# Designing a minibinder for HypA

The target is the bacterial hydrogenase maturation factor HypA.

Target sequence: MAHEMSVAEAIAVTVLKSARGERAQKVETISLEIGELTFLNPEQVTFWLRELFKNSEASDAEISCKTVPAKVRCKVCDYEGPLEVKDDPLLHTTLPVFACPRCGRGGLEIVEGKDYVIRSIEILKDS

Starting binder sequence: RRVLIIFDLGDYLLLLERDDDGRVKLTIRDADGRPVWEAWVEADADEEELEAALLKKAKELAQ

Backbone model:
Amino acid sequence: MAHEMSVAEAIAVTVLKSARGERAQKVETISLEIGELTFLNPEQVTFWLRELFKNSEASDAEISCKTVPAKVRCKVCDYEGPLEVKDDPLLHTTLPVFACPRCGRGGLEIVEGKDYVIRSIEILKDS
Amino acid sequence: RRVLIIFDLGDYLLLLERDDDGRVKLTIRDADGRPVWEAWVEADADEEELEAALLKKAKELAQ
């Protein structure tokens, strides 16, 4: 909960600053992308955003969230693909696999899914 | 009138602004808010194509 609230606060500041910099009367839509590896709950982020936008230019904005799956790339070969996981029987849990499935080297880097972003907003201005 | 603001994280702010007579103004601003590129386009272009072209231009300017 506190993590989602802090993220929502940062998003709200950015949205309102950008809208006010453009002299918006109203924010119509807000499009967000939330990476799988942020472990954010999109419903909780949206809940806090609606609370933070009360009595603002964005109070009636439509908020959409797209979840971005984790994606990795091997630094050694051209492999790109999803982040694989495996069960750990000792911990009864699932762990990420960072060895490349094509070449076997440890060197996968995360290229998608580690961040949240504001993709776009749509505003209404006077002519 | 409606303005679509696309966030190109860290480098540019991208704006697609449709006026009342159907022309579209495309703007790229830097982190300080200064316009670094502008163009006018007639209204017959698909908005998704304009968004893609704007993103492509922003990547070219960032190189």

None of these binders has been made or tested, so all structures and binding effects are computed predictions.

## The paired strands

Round 1. Can I order Arg1Ser with Ala53Ile without worrying about losing binding?

Prediction: Yes, binding should improve on the starting design. Binder position 1 keeps its backbone hydrogen bond to target Lys125, while position 53, in the binder's helix, has no lasting target contact either way. Binder Arg2 gains packing against target Glu122, and binder Ile5 loses it against target Glu22. Neither swap can be credited alone. Both enter the reference, the best design so far, on which each new round builds.

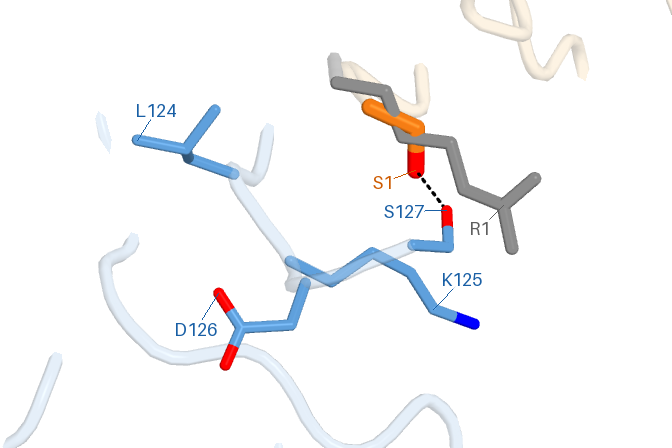
Arg1Ser beside target Leu124 to Ser127, with the old side chain gray, the new one orange and target residues blue. Here and below, any dashes link polar atoms that lie close in one sampled model; some don't hold up in repeat predictions, and the text doesn't count them.

Round 2. Do Ser1Gln and Val3Ile compromise recognition of the target?

Prediction: Yes, recognition is likely compromised, so the reference stands. The backbone bonds to target Lys125 and Ile123 persist, as does position 3's packing against both. The contacts do not explain the loss.

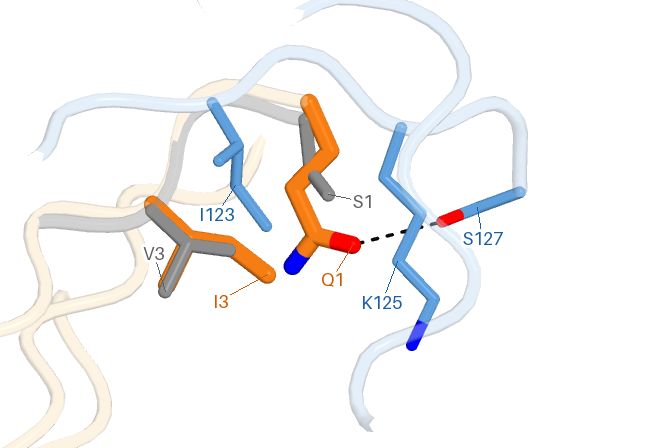
Ser1Gln and Val3Ile with target Ile123, Lys125 and Ser127.

Round 3. What does Phe7Ile do to binding?

Prediction: It should impair binding and is not kept. The binder's phenylalanine rests against target Thr14, Ser18, Ile118, Ser120 and Ile121. Isoleucine keeps the backbone bond to target Arg119 but packs only against Ile118, apparently too small to span the target's helix and strand.

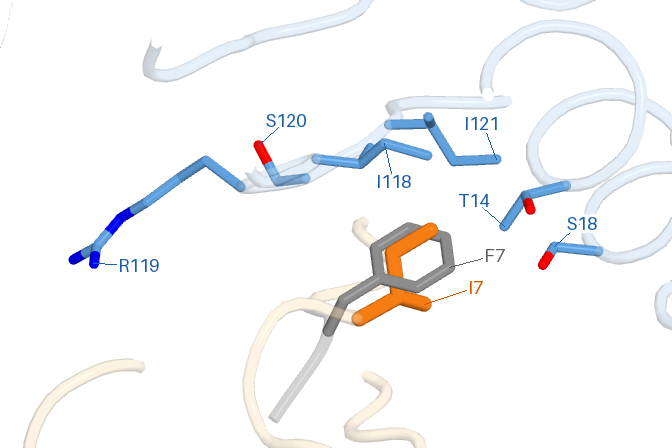
Phe7Ile with target Thr14, Ser18 and Ile118 to Ile121.

## Facing the target helix

Round 4. Can I make Leu9Trp and Arg29His without losing binding?

Prediction: Yes, binding should hold steady, and the reference stays. Binder loop position 9 has no stable target contact with either side chain. His29 only grazes target Glu22, where arginine forms a salt bridge, suggesting that this bridge is dispensable.

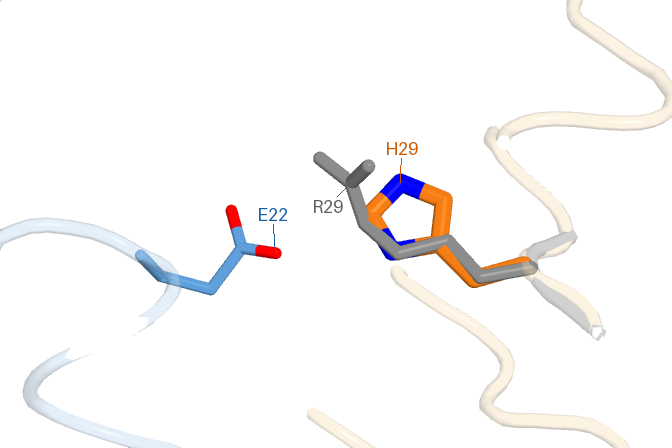
Arg29His with target Glu22.

Round 5. Does Leu15His compromise recognition?

Prediction: Yes, recognition is expected to suffer severely, and the swap is dropped. Leu15, on the binder's second strand, lies against target Glu22. Histidine keeps that contact and adds a hydrogen bond, which may not repay the cost of partly burying a polar ring.

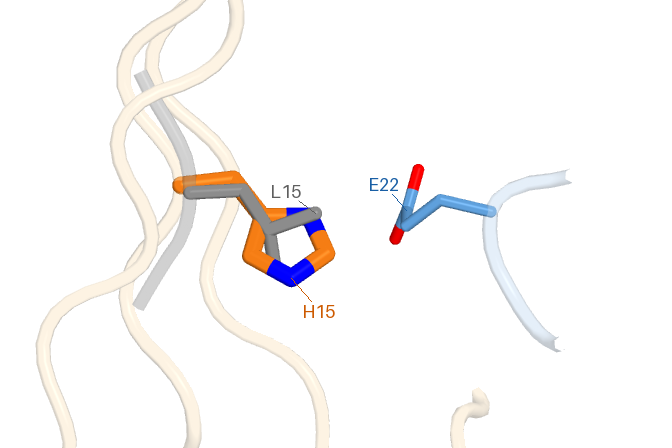
Leu15His with target Glu22.

## Side chains along the binder's sheet

Round 6. How does Arg2Phe affect binding?

Prediction: It likely impairs binding, so Arg2 stays. This first-strand arginine forms salt bridges with target Glu28 and Glu122. Phenylalanine merely brushes target Glu122 and Ile123, and has no charge to offer this acidic patch.

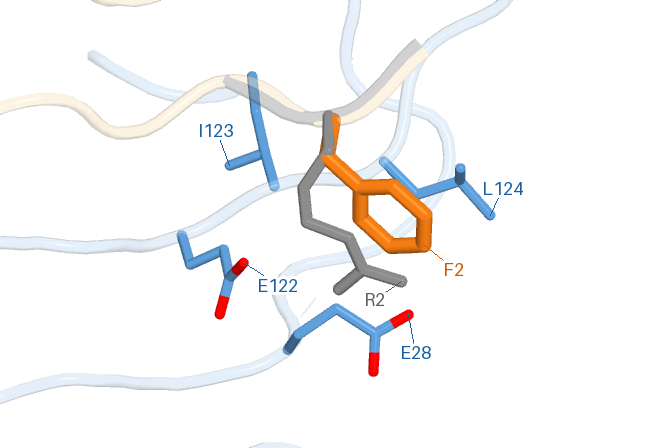
Arg2Phe with target Glu28 and Glu122 to Leu124.

Round 7. Can I order Val3Lys and expect to keep binding?

Prediction: No, binding likely drops, and Val3 stays. Lysine gains a salt bridge to target Glu122 but loses valine's backbone bond to target Ile123 and its packing against Ile123 and Lys125. The binder shifts, its Arg2 replacing Ser1 as backbone partner of target Lys125. Valine probably helps keep the strands aligned.

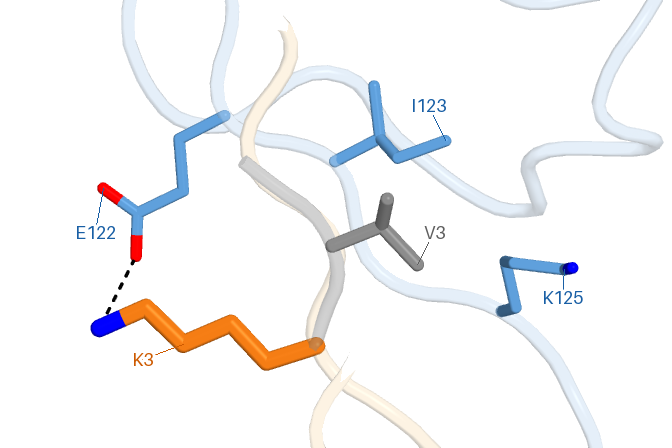
Val3Lys with target Glu122, Ile123 and Lys125.

Round 8. Do Leu4Tyr and Ile5Met compromise recognition?

Prediction: Yes, modelled recognition weakens, and neither is kept. Binder position 4 only skims the target before and after. Position 5 loses its backbone bond and packing with target Ile121. Branched isoleucine may support the strand better, though the swaps' effects cannot be separated.

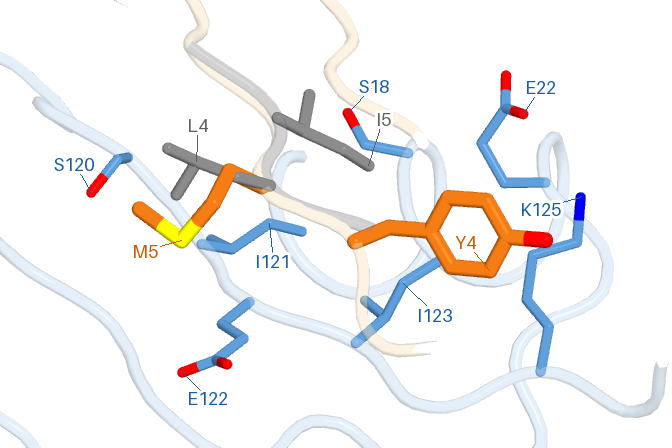
Leu4Tyr and Ile5Met with target Ser18, Glu22 and Ser120 to Ile123.

Round 9. What do Arg2Glu and Leu15Ala do to binding?

Prediction: They should impair it, leaving the reference unchanged. Binder position 2 trades its salt bridges to target Glu28 and Glu122 for a negative charge near Glu28. The short Ala15 scarcely reaches target Glu22, which leucine packs against. Repulsion and lost packing could both contribute.

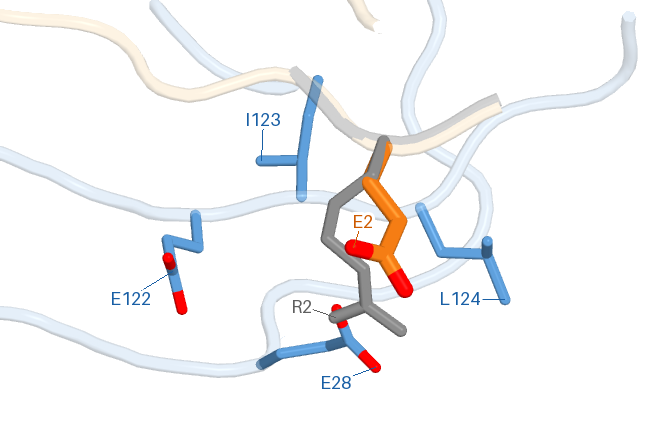
Arg2Glu with target Glu28 and Glu122 to Leu124.

Round 10. Can I introduce Glu17Gln and Arg29Met without sacrificing binding?

Prediction: No, binding likely falls, and both are discarded. Binder position 17 moves its faint contact from target Lys125 to Ser127. Met29, on the third strand, loses the bridge to target Glu22, and binder Arg2 stops packing against target Glu122. Round 4 tolerates losing that bridge, so the cause is uncertain.

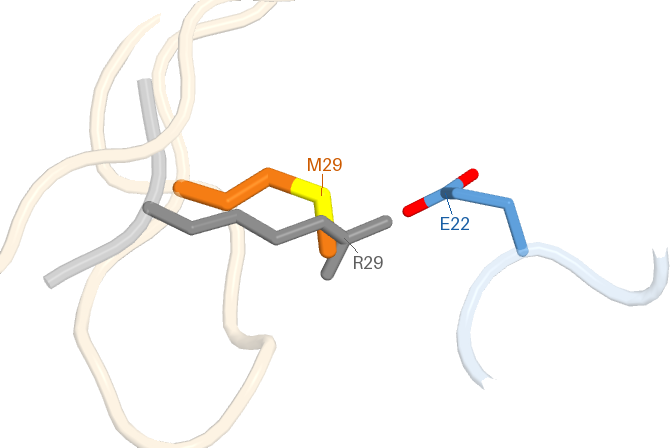
Arg29Met with target Glu22.

Round 11. Do Arg2Trp and Leu15Pro compromise recognition?

Prediction: Yes, computed recognition falls sharply, and the reference stands. The binder can no longer be placed reliably, so its new contacts are unknown. Tryptophan removes the charge that pairs with target Glu28 and Glu122, while proline may distort the strand facing target Glu22.

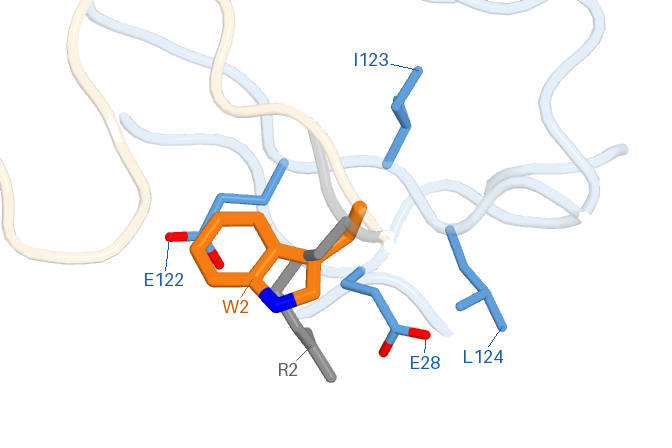
Arg2Trp with target Glu28 and Glu122 to Leu124.

Round 12. How does Tyr12Arg affect binding?

Prediction: It should enhance binding, and it joins the reference. Neither residue at this second-strand position contacts the target steadily. Binder Ile5 regains packing against target Glu22, hinting at an indirect effect, but the contacts give no firm explanation.

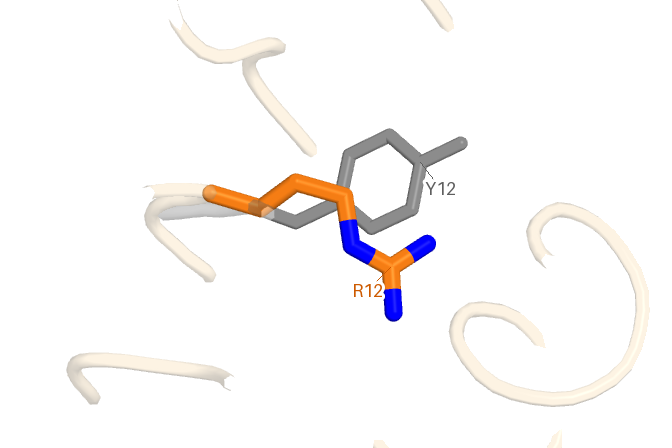
Tyr12Arg, with no target residue near enough to draw.

Round 13. Can I order Ser1Asp with Ile6Leu without risking binding?

Prediction: No, binding likely drops, so neither carries forward. Asp1 keeps the backbone bond to target Lys125 and adds packing against target Ser127. Position 6 still just grazes target Arg119 and Ser120. Binder Glu47 no longer sits near the like charge of target Glu122, but binder Ile5 loses its packing against target Glu22, which may contribute to the decline.

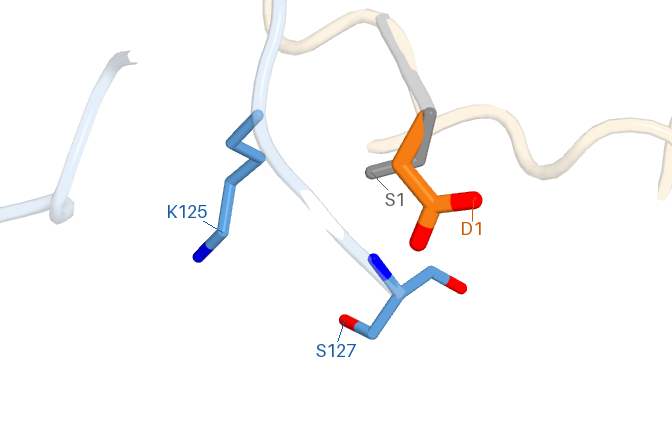
Ser1Asp with target Lys125 and Ser127.

Round 14. Does Arg29Gln compromise recognition?

Prediction: No, recognition should be essentially unaffected, and the reference keeps Arg29. A hydrogen bond replaces the salt bridge to target Glu22, again suggesting that this position needs no charge.

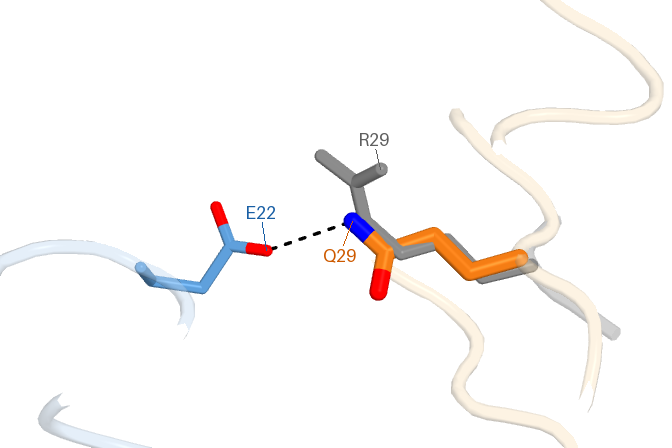
Arg29Gln with target Glu22.

## Around the target's edge strand

Round 15. What do Arg2Tyr and Leu4Trp do to binding?

Prediction: They are expected to impair it greatly and are dropped. Tyr2 lies against target Glu28, Glu122 and Leu124 but lacks arginine's salt bridges. Trp4, like leucine in the current reference, packs against target Glu122. Aromatic bulk seems a poor substitute for charge pairing, though either swap could dominate.

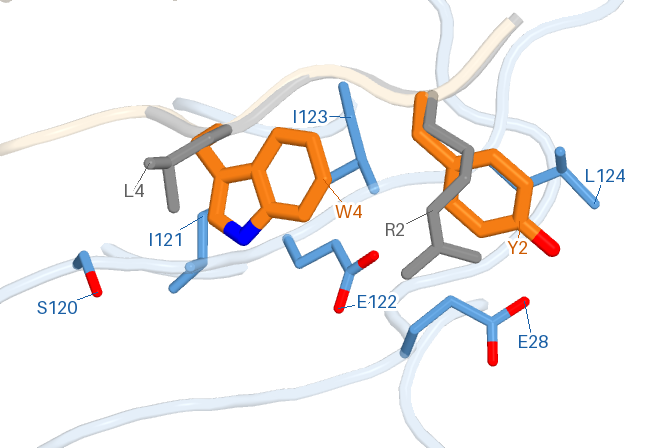
Arg2Tyr and Leu4Trp with target Glu28 and Ser120 to Leu124.

Round 16. Can I make Ile5Gln without losing binding?

Prediction: No, binding likely weakens, so Ile5 stays. Glutamine keeps the backbone bond and packing with target Ile121 and adds hydrogen bonds to target Ser18. However, it no longer packs against target Glu22, nor binder Phe7 against target Thr14. The site appears to prefer a branched, nonpolar side chain.

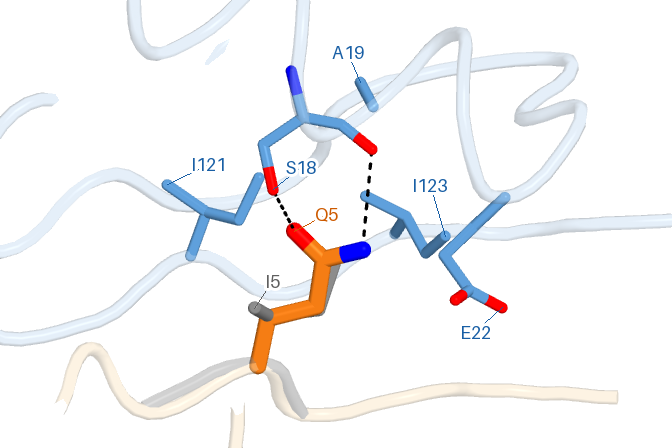
Ile5Gln with target Ser18, Ala19, Glu22, Ile121 and Ile123.

Round 17. Do Arg2Val and Leu4Pro compromise recognition?

Prediction: Yes, modelled recognition deteriorates badly, and neither is kept. No dependable bound arrangement emerges. Valine cannot form arginine's bridges to target Glu28 and Glu122. Proline, replacing the leucine against target Glu122, lacks a backbone NH and may disrupt the binder's pairing strand.

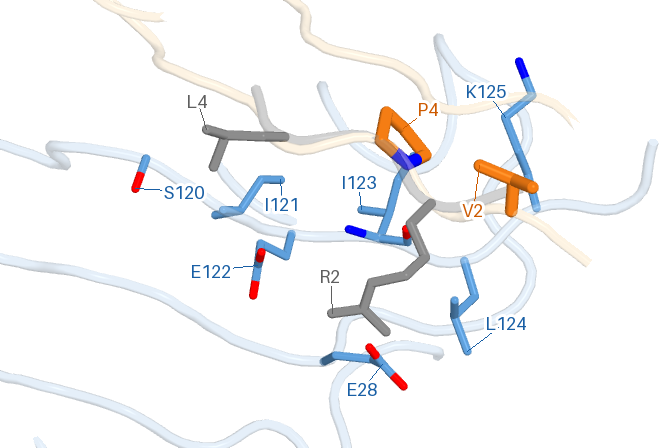
Arg2Val and Leu4Pro overlaid on the reference's pose, with target Glu28 and Ser120 to Lys125.

Round 18. How do Asp11Gly and Glu47Arg affect binding?

Prediction: They should enhance it, and both join the reference. Glu47, on the binder's helix, puts a negative charge near target Glu122, whereas arginine forms a salt bridge there. Binder position 11 has no steady target contact before or after. Turning repulsion into attraction is a plausible cause, but glycine may also contribute.

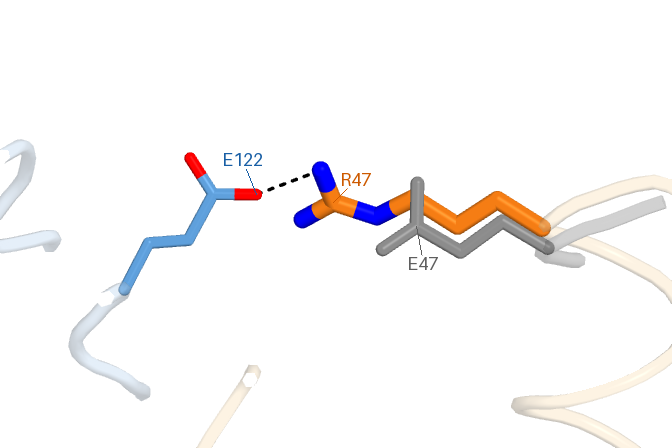
Glu47Arg with target Glu122.

Round 19. Can I order Leu4Arg without worrying about binding?

Prediction: Yes, binding should hold steady, and the reference keeps Leu4. Arginine preserves the packing against target Glu122, adding a salt bridge to it and a hydrogen bond to target Ser120. With binder Arg47 already paired there, more positive charge may add little.

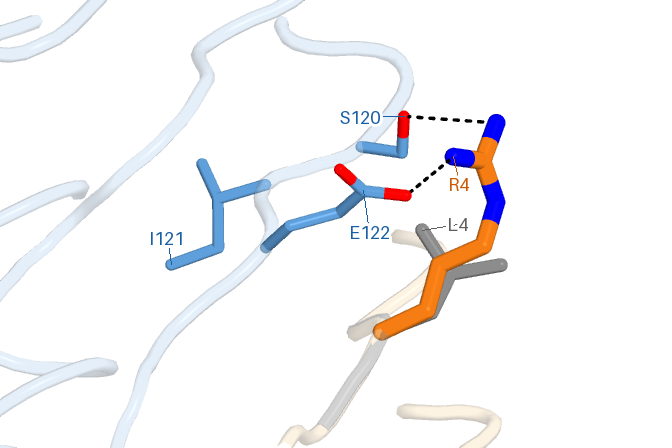
Leu4Arg with target Ser120, Ile121 and Glu122.

## The whole interface

The best design comes from round 18 and carries Arg1Ser, Asp11Gly, Tyr12Arg, Glu47Arg and Ala53Ile. It is predicted to bind far better than the start, with a confidently modelled interface.

Final binder sequence: SRVLIIFDLGGRLLLLERDDDGRVKLTIRDADGRPVWEAWVEADADREELEAILLKKAKELAQ

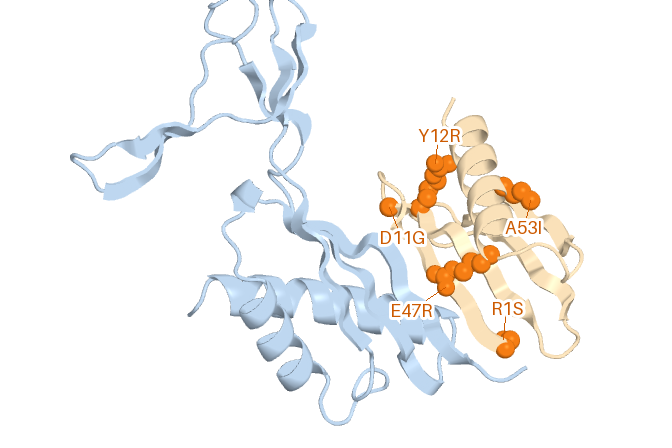
The final complex, with the target pale blue, the binder pale orange and side chains that differ from the start as orange spheres.

The predictions favor a binder strand whose positions 1, 3, 5 and 7 pair backbone to backbone with target Lys125, Ile123, Ile121 and Arg119. They prefer valine at 3, isoleucine at 5 and a phenylalanine at 7 that reaches the target helix, supported by nonpolar binder Leu15 against target Glu22.

They also favor positive charge facing the target's acidic patch: in the final model, binder Arg2 pairs with target Glu28 and binder Arg47 with target Glu122. Binder position 4 accepts leucine or arginine, and position 29 tolerates glutamine or histidine.

The modelled losses argue against replacing binder Arg2, shrinking Phe7, or putting polar side chains at positions 3, 5 and 15, even when they add a hydrogen bond or salt bridge. Proline in the binder's strands also looks risky, although it appears only alongside the loss of Arg2.